The binder covers a mostly helical surface on the SAM domain of human Liprin-beta-2, where the two ends of the domain's sequence come together and a hydrophobic patch lies among charged side chains.

The target sequence is: WSNHRVMEWLRSVDLAEYAPNLRGSGVHGGLIILEPRFTGDTLAMLLNIPPQKTLLRRHLTTKFNA

The starting binder, an antibody Fv, is: VH: QVQLVQSGAEVKKPGASVKVSCKASGYSYTVYDMHWVRQAPGQGLEWMGRIIDIIDSRKYAPRLQDRVTMTRDTSTSTVYMELSSLRSEDTAVYYCAREVYTAYRSEDVWGQGTTVTVSS VL: DVVMTQSPLSLPVTLGQPASISCKSSQSLVSFQGKNKLNWFQQRPGQSPRRLIYKGSNRDSGVPDRFSGSGSGTDFTLKISRVEAEDVGVYYCMQDFTTPPTFGQGTRLEIK

Computed backbone of the complex, before any changes:
């Protein structure tokens, strides 16, 4: 259920096109809850969203922290 | 502080299109999503779609996907919803609503609603 | 689509008495972050909807503290501790866990 929930969240914020980049990464809802150092920036890196895409990064981090 | 002002009521014939505008006033630098929700007379609420402003992305309800288009004009802070191939069951009040996120609160703002009547 | 079922659909209440509205979803609304993606809206007669509660239990800005949300997963409750005349209207739950967001049928609150 954890991988499904991450994918549903990505879909809910129109980032589903980046979902394949999470395959094999081990990211799931349990990891997010248990790891306090996991941030929106961590997720952006796992999704392979480069730092140069500032608007996309701001969108992700804003929604992650909401 | 932020207000959403929608365009006026419309009367349309079946098969026509309607385009409703939603203009934001009282702006700040906040990031927002714009949603459209409609309500048929005496009925509940139906989500139609949204624009995620910062990434210029759109998602529509599957039931309406073939008939609805949402656009924006950033120079006038206006969002538009166009519904084509109108039917009598599209008679409803159409609302725009926006979600605004800051570091310390989430804010929900709704327009006044636009009545669209589809009749022969 | 996630089906949202409210009960009761009609709720007559005496002024000053508590009111309770139930909302059940056809699937869990818990996000990967452990948050309940459930909202409550109020629509007063002749007005636009207004969000009261987000994430299951958080009151929106300016919402009186007599409104509270509780529940988790699939079962949620909106409570009004002491109903006032201005509380008359229709109350909707809404899930934003998955797209499309979906609303319950509404609960009409009336003063008897």
């Amino acid at each position: 259920w954890s991988n499904h929930r991450v994918m549903e969240w990505l879909r809910s914020v129109d980032l589903a096109e980046y979902a394949p980049n999470l395959r094999g990464s081990g990211v799931h809802g349990g990891l997010i809850i248990l790891e306090p150092r996991f941030t929106g920036d961590t997720l952006a890196m796992l999704l392979n969203i480069p730092p140069q895409k500032t608007l996309l990064r701001r969108h992700l981090t804003t929604k992650f922290n909401a | 502080q932020v207000q959403l002002v929608q365009s006026g009521a419309e009367v349309k014939k079946p098969g026509a299109s309607v385009k409703v505008s939603c203009k934001a006033s009282g702006y700040s630098y906040t990031v927002y999503d714009m949603h459209w929700v409609r309500q048929a007379p005496g009925q509940g609420l139906e989500w139609m779609g949204r624009i995620i402003d910062i990434i210029d992305s759109r998602k529509y309800a599957p039931r309406l996907q073939d008939r609805v288009t949402m656009t924006r004009d950033t120079s006038t802070s206006t969002v538009y919803m166009e519904l084509s191939s109108l039917r009598s069951e599209d008679t409803a009040v159409y609302y725009c609503a926006r979600e605004v996120y800051t570091a310390y609160r989430s804010e929900d703002v709704w327009g006044q609603g636009t009545t669209v009547t589809v009749s022969s | 689509d996630v089906v949202m079922t409210q009960s009761p659909l009609s709720l007559p209440v005496t002024l000053g008495q508590p009111a309770s509205i139930s909302c059940k979803s056809s699937q869990s609304l818990v996000s990967f972050q452990g948050k309940n993606k459930l909202n409550w809206f109020q629509q007063r007669p002749g007005q636009s909807p207004r969000r009261l509660i987000y994430k299951g239990s958080n009151r929106d800005s300016g919402v009186p503290d007599r409104f509270s949300g509780s529940g988790s997963g699939t079962d949620f409750t909106l409570k009004i501790s002491r109903v006032e005349a201005e509380d008359v209207g229709v109350y909707y739950c809404m899930q934003d866990f998955t797209t499309p967001p979906t609303f319950g049928q509404g609960t009409r609150l009336e003063i008897k």

Every structure, contact and effect described here is computed from models of the interface, and none is measured. H: and L: mark the binder's heavy and light chains, residues without a prefix belong to the target, and numbering runs sequentially along each chain. Each design is made from the running best and compared with it.

The first design is H:S57T/H:R58P/L:F32Y. In CDR-H2, H:S57 hydrogen bonds to D14 and H:R58 only grazes it, while L:F32 in CDR-L1 nestles among R5, V6, W9, G29, I32 and F64. The combination is predicted to destabilize the complex. No reliable binding pose emerges, so the cause is uncertain: a hydroxyl may sit poorly in that greasy patch, or proline may distort the heavy-chain backbone.

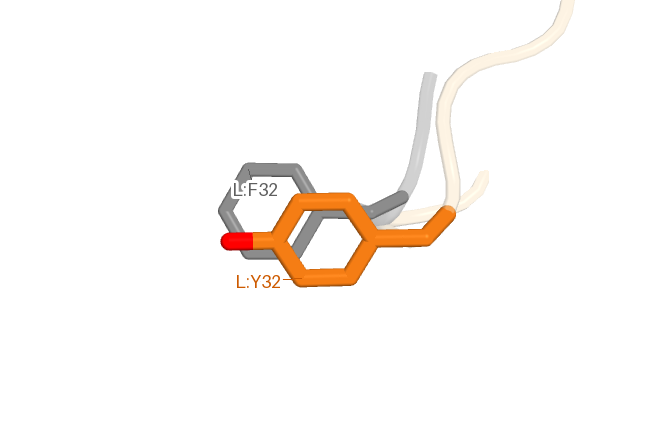
L:F32Y is shown with the old binder laid onto the new pose, the old side chain gray and the new one orange; target residues are blue in close-ups, but none is near enough to draw here. Dashes in these pictures mark polar contacts in a single prediction; the text goes by what most predictions agree on, which may be fewer bonds.

L:V30M/L:S31Y/L:F32V rewrites three consecutive CDR-L1 residues. L:V30 rests against R5, L:S31 brushes it, and L:F32 fills the hydrophobic patch. Destabilization is predicted here too. The model cannot place the binder with confidence, though valine plausibly covers too little of the surface that the phenyl ring spans.

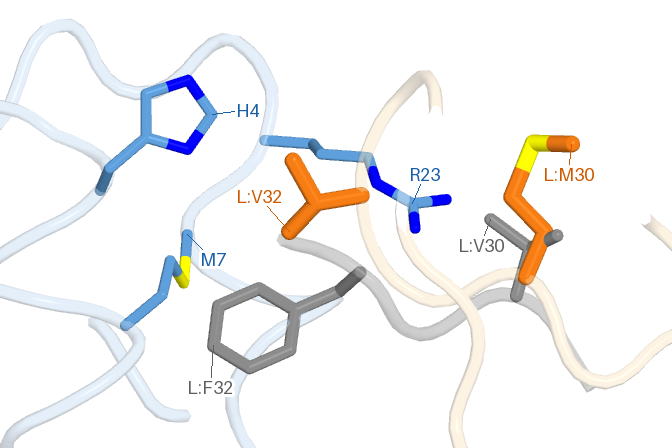
L:F32V and L:V30M appear with target H4, M7 and R23, the old binder overlaid on the new pose.

H:D33S/L:Q33Y/L:T98Y involves three polar contacts: the H:D33 salt bridge to K63, the L:Q33 hydrogen bond to the F64 backbone, and the L:T98 hydrogen bond to E8. The modelled complex is less stable, and its pose is uncertain. Losing a charge pair and fitting two large rings into polar sites could each contribute.

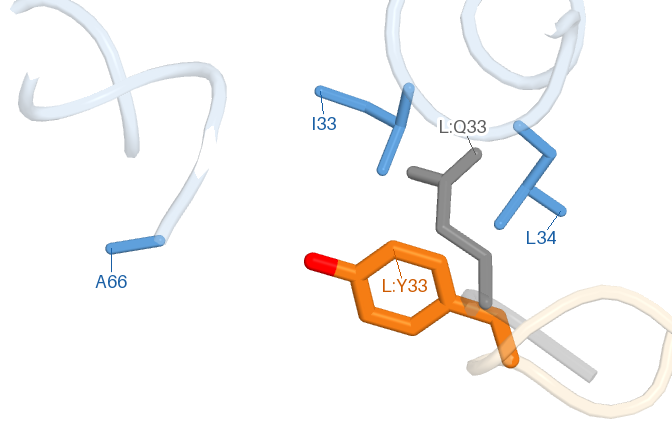
L:Q33Y is drawn with target I33, L34 and A66, the old binder overlaid on the new pose.

In H:R50N/L:G34R, the original arginine forms a salt bridge with D14 and a hydrogen bond to the S12 backbone, whereas the glycine scarcely reaches I33. The pair is predicted to destabilize the complex. There is no trustworthy pose to inspect, but a short, neutral asparagine is unlikely to do both of the arginine's jobs.

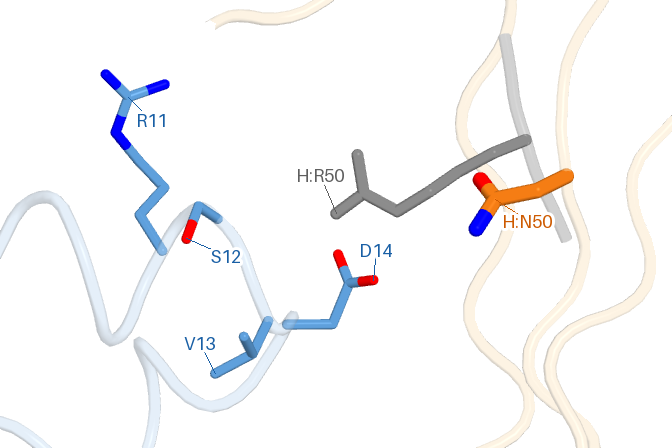
H:R50N is shown with target R11, S12, V13 and D14.

H:S57H/L:F32N replaces the serine bonded to D14 and the ring lying against V6, W9 and F64. The prediction is a less stable complex with no well-defined pose. A polar amide is probably a poor match for those nonpolar neighbors, although the bulkier histidine may share the blame.

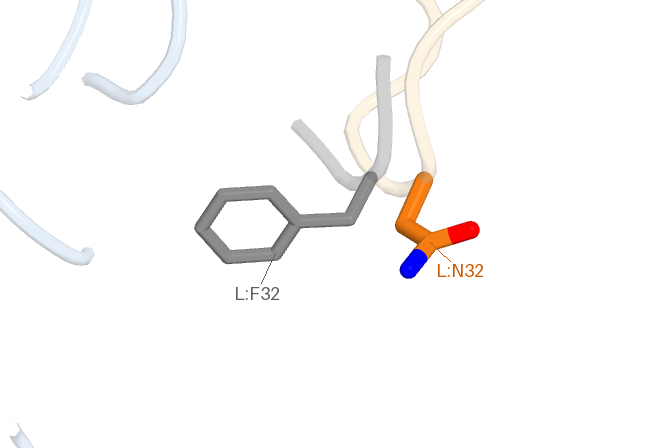
L:F32N is shown with the old binder overlaid on the new pose and no target residue within drawing range.

H:V100S/L:T99L changes a CDR-H3 valine with no consistent target contact and a CDR-L3 threonine that skims R11 and S12. This design is predicted to stabilize the complex greatly and becomes the running best. L:L99 now packs against S12, and elsewhere H:V31 gains contact with R58 and T62, and H:K59 with D14. Leucine's longer reach may close a gap at the interface, while the serine could act indirectly through loop shape. Their contributions cannot be separated.

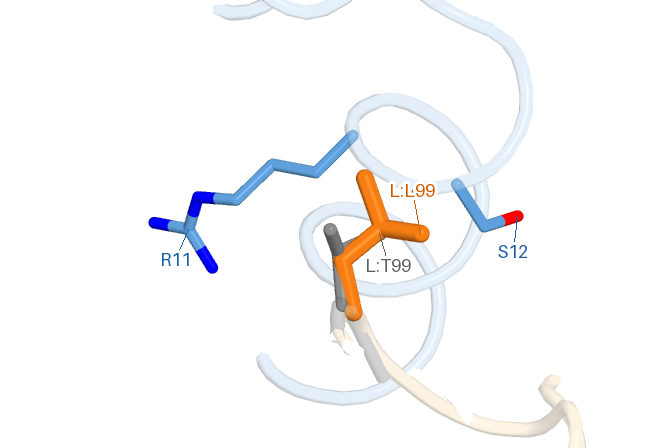
L:T99L is shown beside target R11 and S12.

Next comes H:T102E/L:F97Y. H:T102 has no lasting contact with the target, and L:F97 leans on E8. The substitutions are predicted to stabilize the complex, and both are carried forward. L:Y97 still leans on E8, H:E102 finds no steady partner, and H:T30 picks up a hydrogen bond to R58. Tyrosine may suit a polar setting while preserving the ring's packing, but the local contacts do not explain the gain.

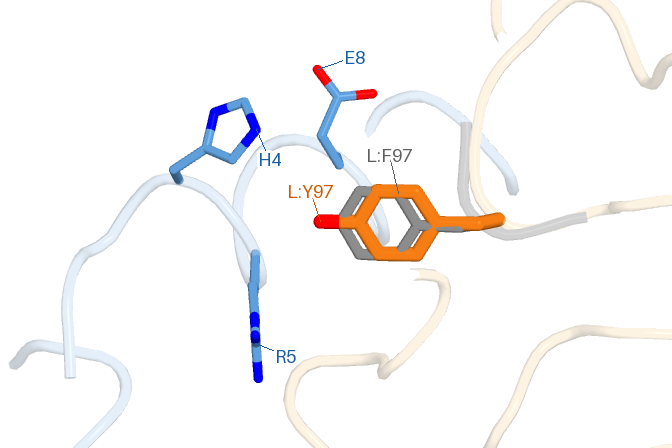
L:F97Y is shown with target H4, R5 and E8.

L:Q33N/L:Y97F/L:L99T shortens the glutamine bonded to the F64 backbone and restores two starting residues. In the running best, L:Y97 touches E8, and L:L99 packs against S12 while its backbone hydrogen bonds to R11. A large destabilization is predicted, with no dependable pose. Asparagine keeps the amide but is one methylene shorter, so it may fall short of F64, and the reversions may add to the cost.

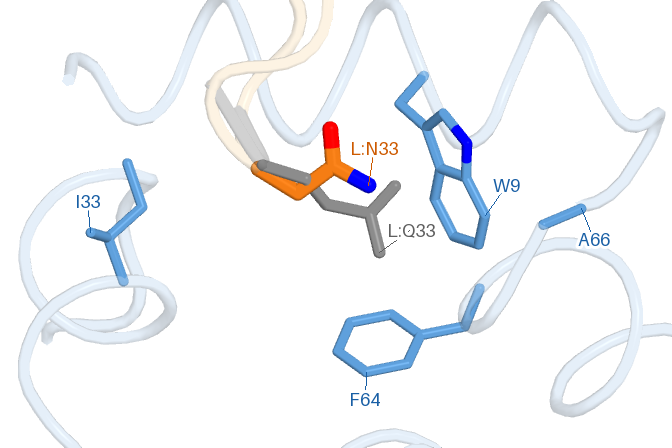
L:Q33N is drawn with target W9, I33, F64 and A66.

H:Y101H/L:T98D alters the CDR-H3 tyrosine lying across T62, K63 and A66, along with a threonine that at this stage hydrogen bonds to both E8 and R11. The complex is predicted to lose stability. H:H101 hydrogen bonds to K63 and packs against K63 and A66, but gives up T62. L:D98 forms a salt bridge with R11 while sitting close to the negative E8. Elsewhere, the H:T30 bond to R58 disappears and L:F32 trades I32 for W1. Charge repulsion and the smaller ring probably outweigh the new polar contacts.

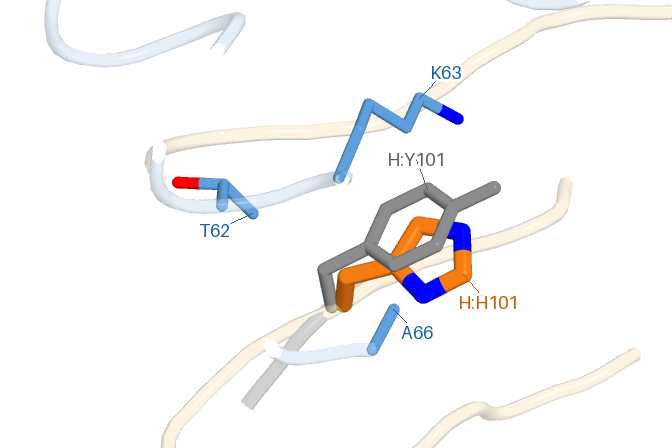
H:Y101H is shown with target T62, K63 and A66.

H:Y104G/H:E107D/H:D108M lies entirely within CDR-H3. H:Y104 packs against N65, and neither acidic residue engages the target steadily. Together the three are predicted to stabilize the complex, giving a new running best. H:G104 only grazes N65 and A66, and the other two still lack steady contacts, so the interface offers no clear explanation. Removing a bulky ring and a negative charge may let the loop settle more comfortably.

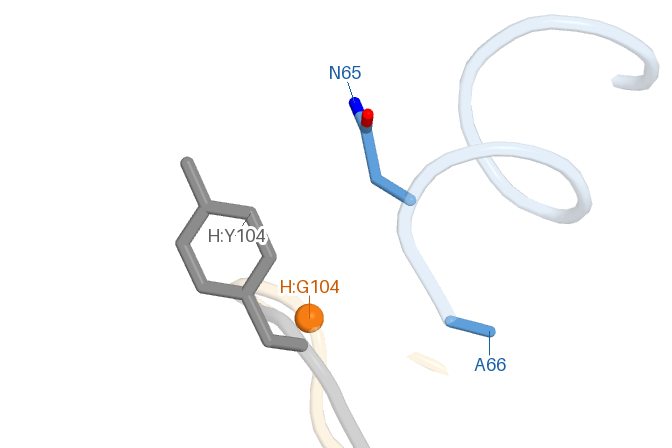
H:Y104G is shown with target N65 and A66.

H:S57N/H:G104W enlarges the serine that packs against and hydrogen bonds to D14, as well as the glycine near N65 and A66. This is predicted to destabilize the complex strongly. H:N57 keeps the hydrogen bond without the packing, and H:W104 hardly meets N65. L:V30 and L:F32 gain contact with W1, but the H:K59 salt bridge to D14, the H:I52 contact with V13 and the L:V30 backbone bond to R5 are all lost. The extra bulk seems to shift the binder, so preserving one hydrogen bond need not preserve its surroundings.

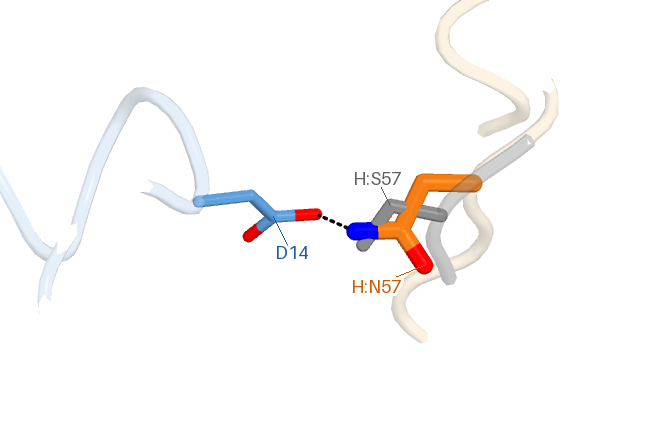
H:S57N is shown beside target D14.

H:G104Y/L:Y97F/L:L99T returns three positions to their starting residues, replacing the glycine near N65 and A66, the tyrosine on E8 and the leucine on S12. Predicted stability falls. H:Y104 makes only glancing contact, L:F97 packs against R5 and E8, and L:T99 merely skims E8, R11 and S12. The result fits a useful role for leucine's packing, though three simultaneous reversions cannot establish it.

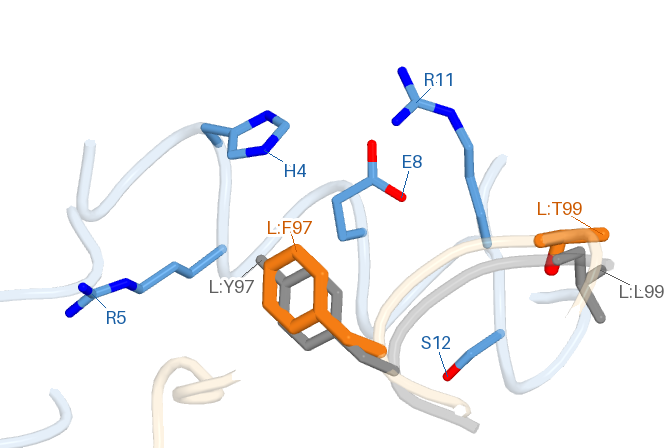
L:Y97F and L:L99T appear with target H4, R5, E8, R11 and S12.

L:F32M/L:Y97N exchanges two aromatic residues, one set among R5, V6, W9, I32 and F64 and the other against E8. The model predicts a much less stable complex and cannot settle on a pose. Methionine is hydrophobic but flexible, and may not substitute for a flat, rigid ring. Asparagine also offers E8 far less packing surface.

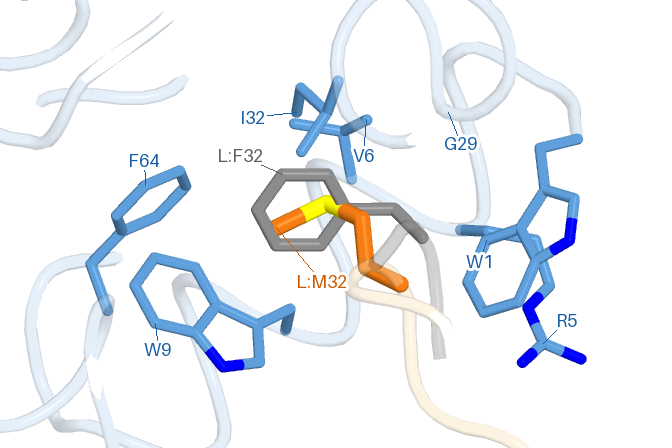
L:F32M is drawn with target W1, R5, V6, W9, G29, I32 and F64.

H:R50Q/L:K55I concerns two basic residues. H:R50 holds D14 and the S12 backbone, while L:K55 in CDR-L2 packs against A66 and hydrogen bonds to its backbone. The pair is predicted to destabilize the complex severely. H:Q50 has no steady contact, and L:I55 only brushes A66. H:I52 also loses V13 and D14, and H:S57 its packing against D14, which suggests that the arginine helps hold CDR-H2 against the target.

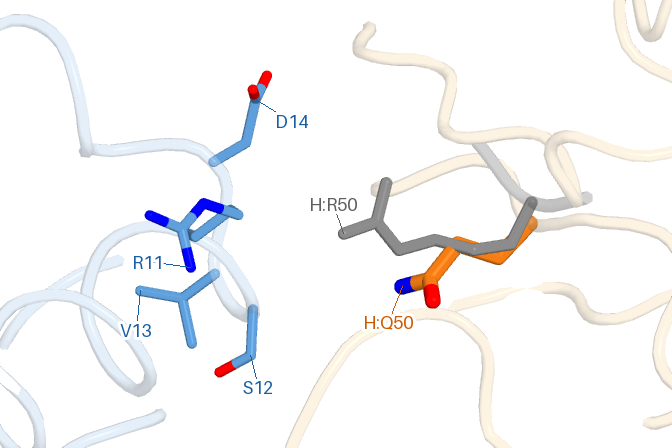
H:R50Q is shown with target R11, S12, V13 and D14.

L:F32V/L:Y97Q revisits the ring in the hydrophobic patch and the ring on E8. Predicted stability drops sharply, and the binder's placement is unreliable. As with methionine and asparagine at these positions, the loss of two broad packing surfaces is a likely cause.

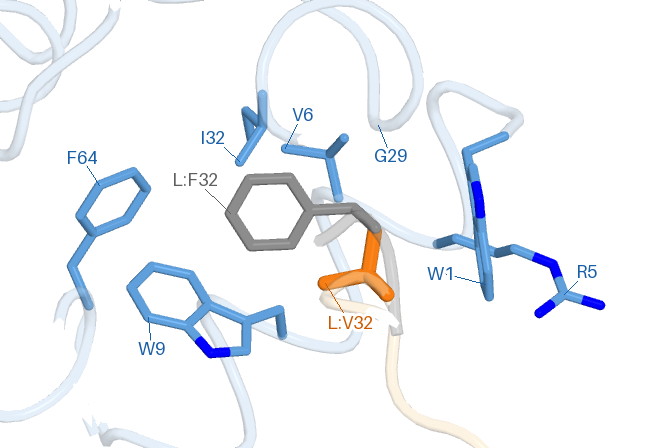
L:F32V is drawn with target W1, R5, V6, W9, G29, I32 and F64.

H:Y101M/L:Q33F acts at the target's C-terminal end, where the tyrosine covers T62, K63 and A66 and the glutamine bonds to the F64 backbone. It is predicted to destabilize the complex greatly. No credible pose is available, but a phenylalanine side chain cannot make the glutamine's hydrogen bond, and methionine may cover the helix less well than a ring.

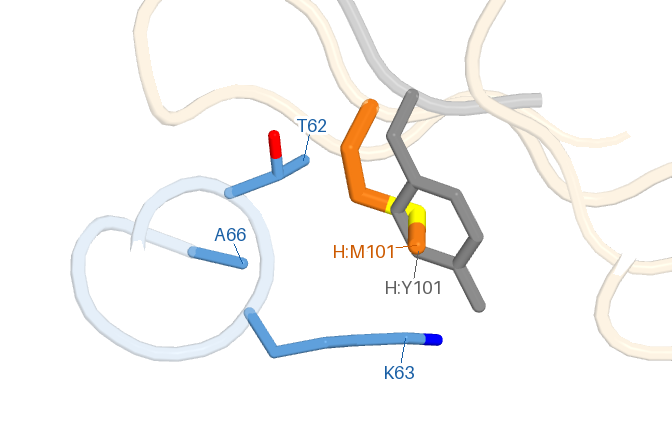
H:Y101M is shown with target T62, K63 and A66.

H:R50W/L:Q33L replaces the arginine paired with D14 and S12 and the glutamine paired with F64. Strong destabilization is again predicted, with the pose left in doubt. Tryptophan has no charge to offer D14 and leucine has no side-chain donor, so hydrophobic bulk probably cannot make up for these polar links.

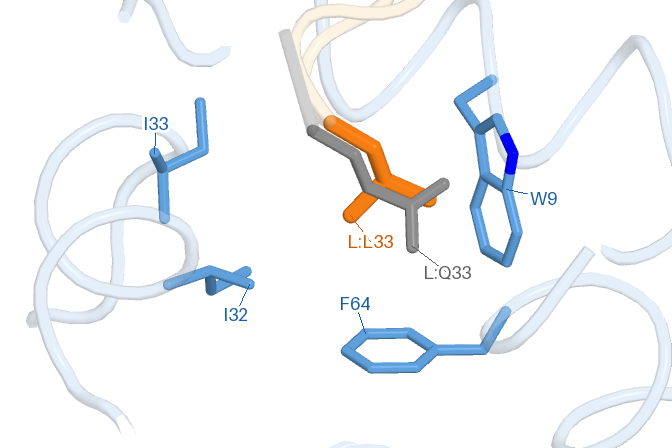
L:Q33L is drawn with target W9, I32, I33 and F64.

H:G104W/L:T98H changes the glycine bordering N65 and A66 and the threonine that hydrogen bonds to E8. The complex is predicted to be less stable. H:W104 packs against N65, and L:H98 touches E8 without the hydrogen bond. New hydrogen bonds link H:Y29 to R58, the L:S31 backbone to R5 and L:K35 to the F64 backbone. However, H:I52 loses V13, and D14 loses both its packing with H:S57 and its salt bridge with H:K59. Both designs containing H:W104 thus loosen the same region, hinting that the tryptophan nudges the heavy chain, though it is never tested alone.

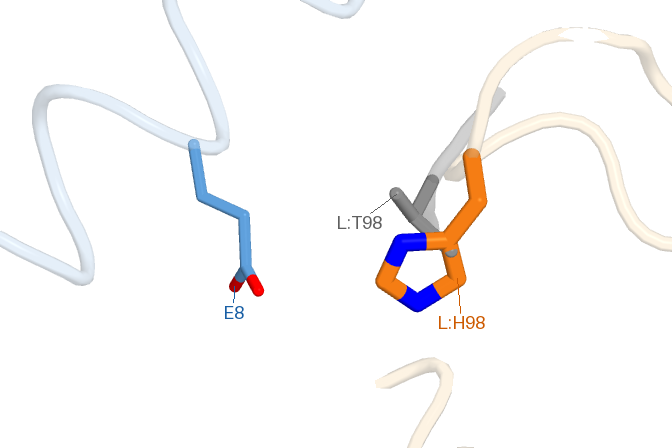
L:T98H is shown beside target E8.

The best design overall carries H:V100S/H:T102E/H:Y104G/H:E107D/H:D108M/L:F97Y/L:T99L. It is predicted to form a far more stable complex than the starting binder, with moderate confidence in the modelled interface.

Its sequence is: VH: QVQLVQSGAEVKKPGASVKVSCKASGYSYTVYDMHWVRQAPGQGLEWMGRIIDIIDSRKYAPRLQDRVTMTRDTSTSTVYMELSSLRSEDTAVYYCARESYEAGRSDMVWGQGTTVTVSS VL: DVVMTQSPLSLPVTLGQPASISCKSSQSLVSFQGKNKLNWFQQRPGQSPRRLIYKGSNRDSGVPDRFSGSGSGTDFTLKISRVEAEDVGVYYCMQDYTLPPTFGQGTRLEIK

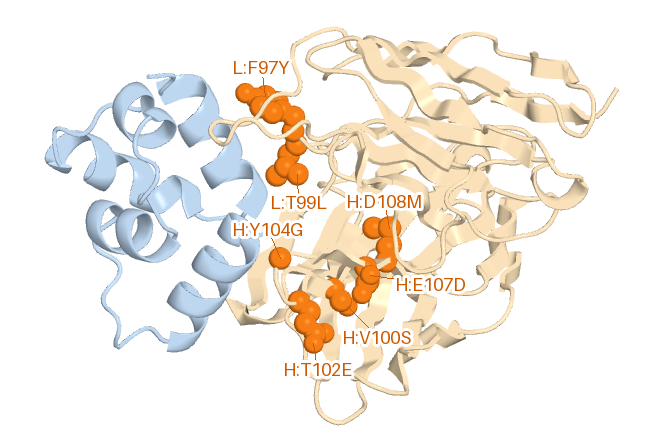
The whole final complex is shown with the target pale blue, the binder pale orange, and side chains that differ from the start as orange spheres.

Against this target, the predictions favor keeping a hydrophobic anchor and a charged one. The first is L:F32, a plain aromatic ring against R5, V6, W9, I32 and F64. The second surrounds D14, with positive charges at H:R50 and H:K59 and a small hydroxyl at H:S57. Along the C-terminal helix, the models favor the H:Y101 ring and an acid at H:D33 facing K63. H:I52, H:I54 and H:I55 also pack around H59, although they are never varied. Neutral hydrogen-bonding side chains suit L:Q33, which reaches the F64 backbone, and L:T98, which faces E8.

The predicted gains come from the edges of these contacts: leucine at L:99, tyrosine at L:97, and a revised CDR-H3 with glycine at H:104. The models disfavor designs that replace L:F32, neutralize H:R50, shorten L:Q33 or remove its amide, put an acid beside E8, or add bulk at H:57 or H:104. Because every design combines substitutions, each of these preferences is an inference from groups of changes.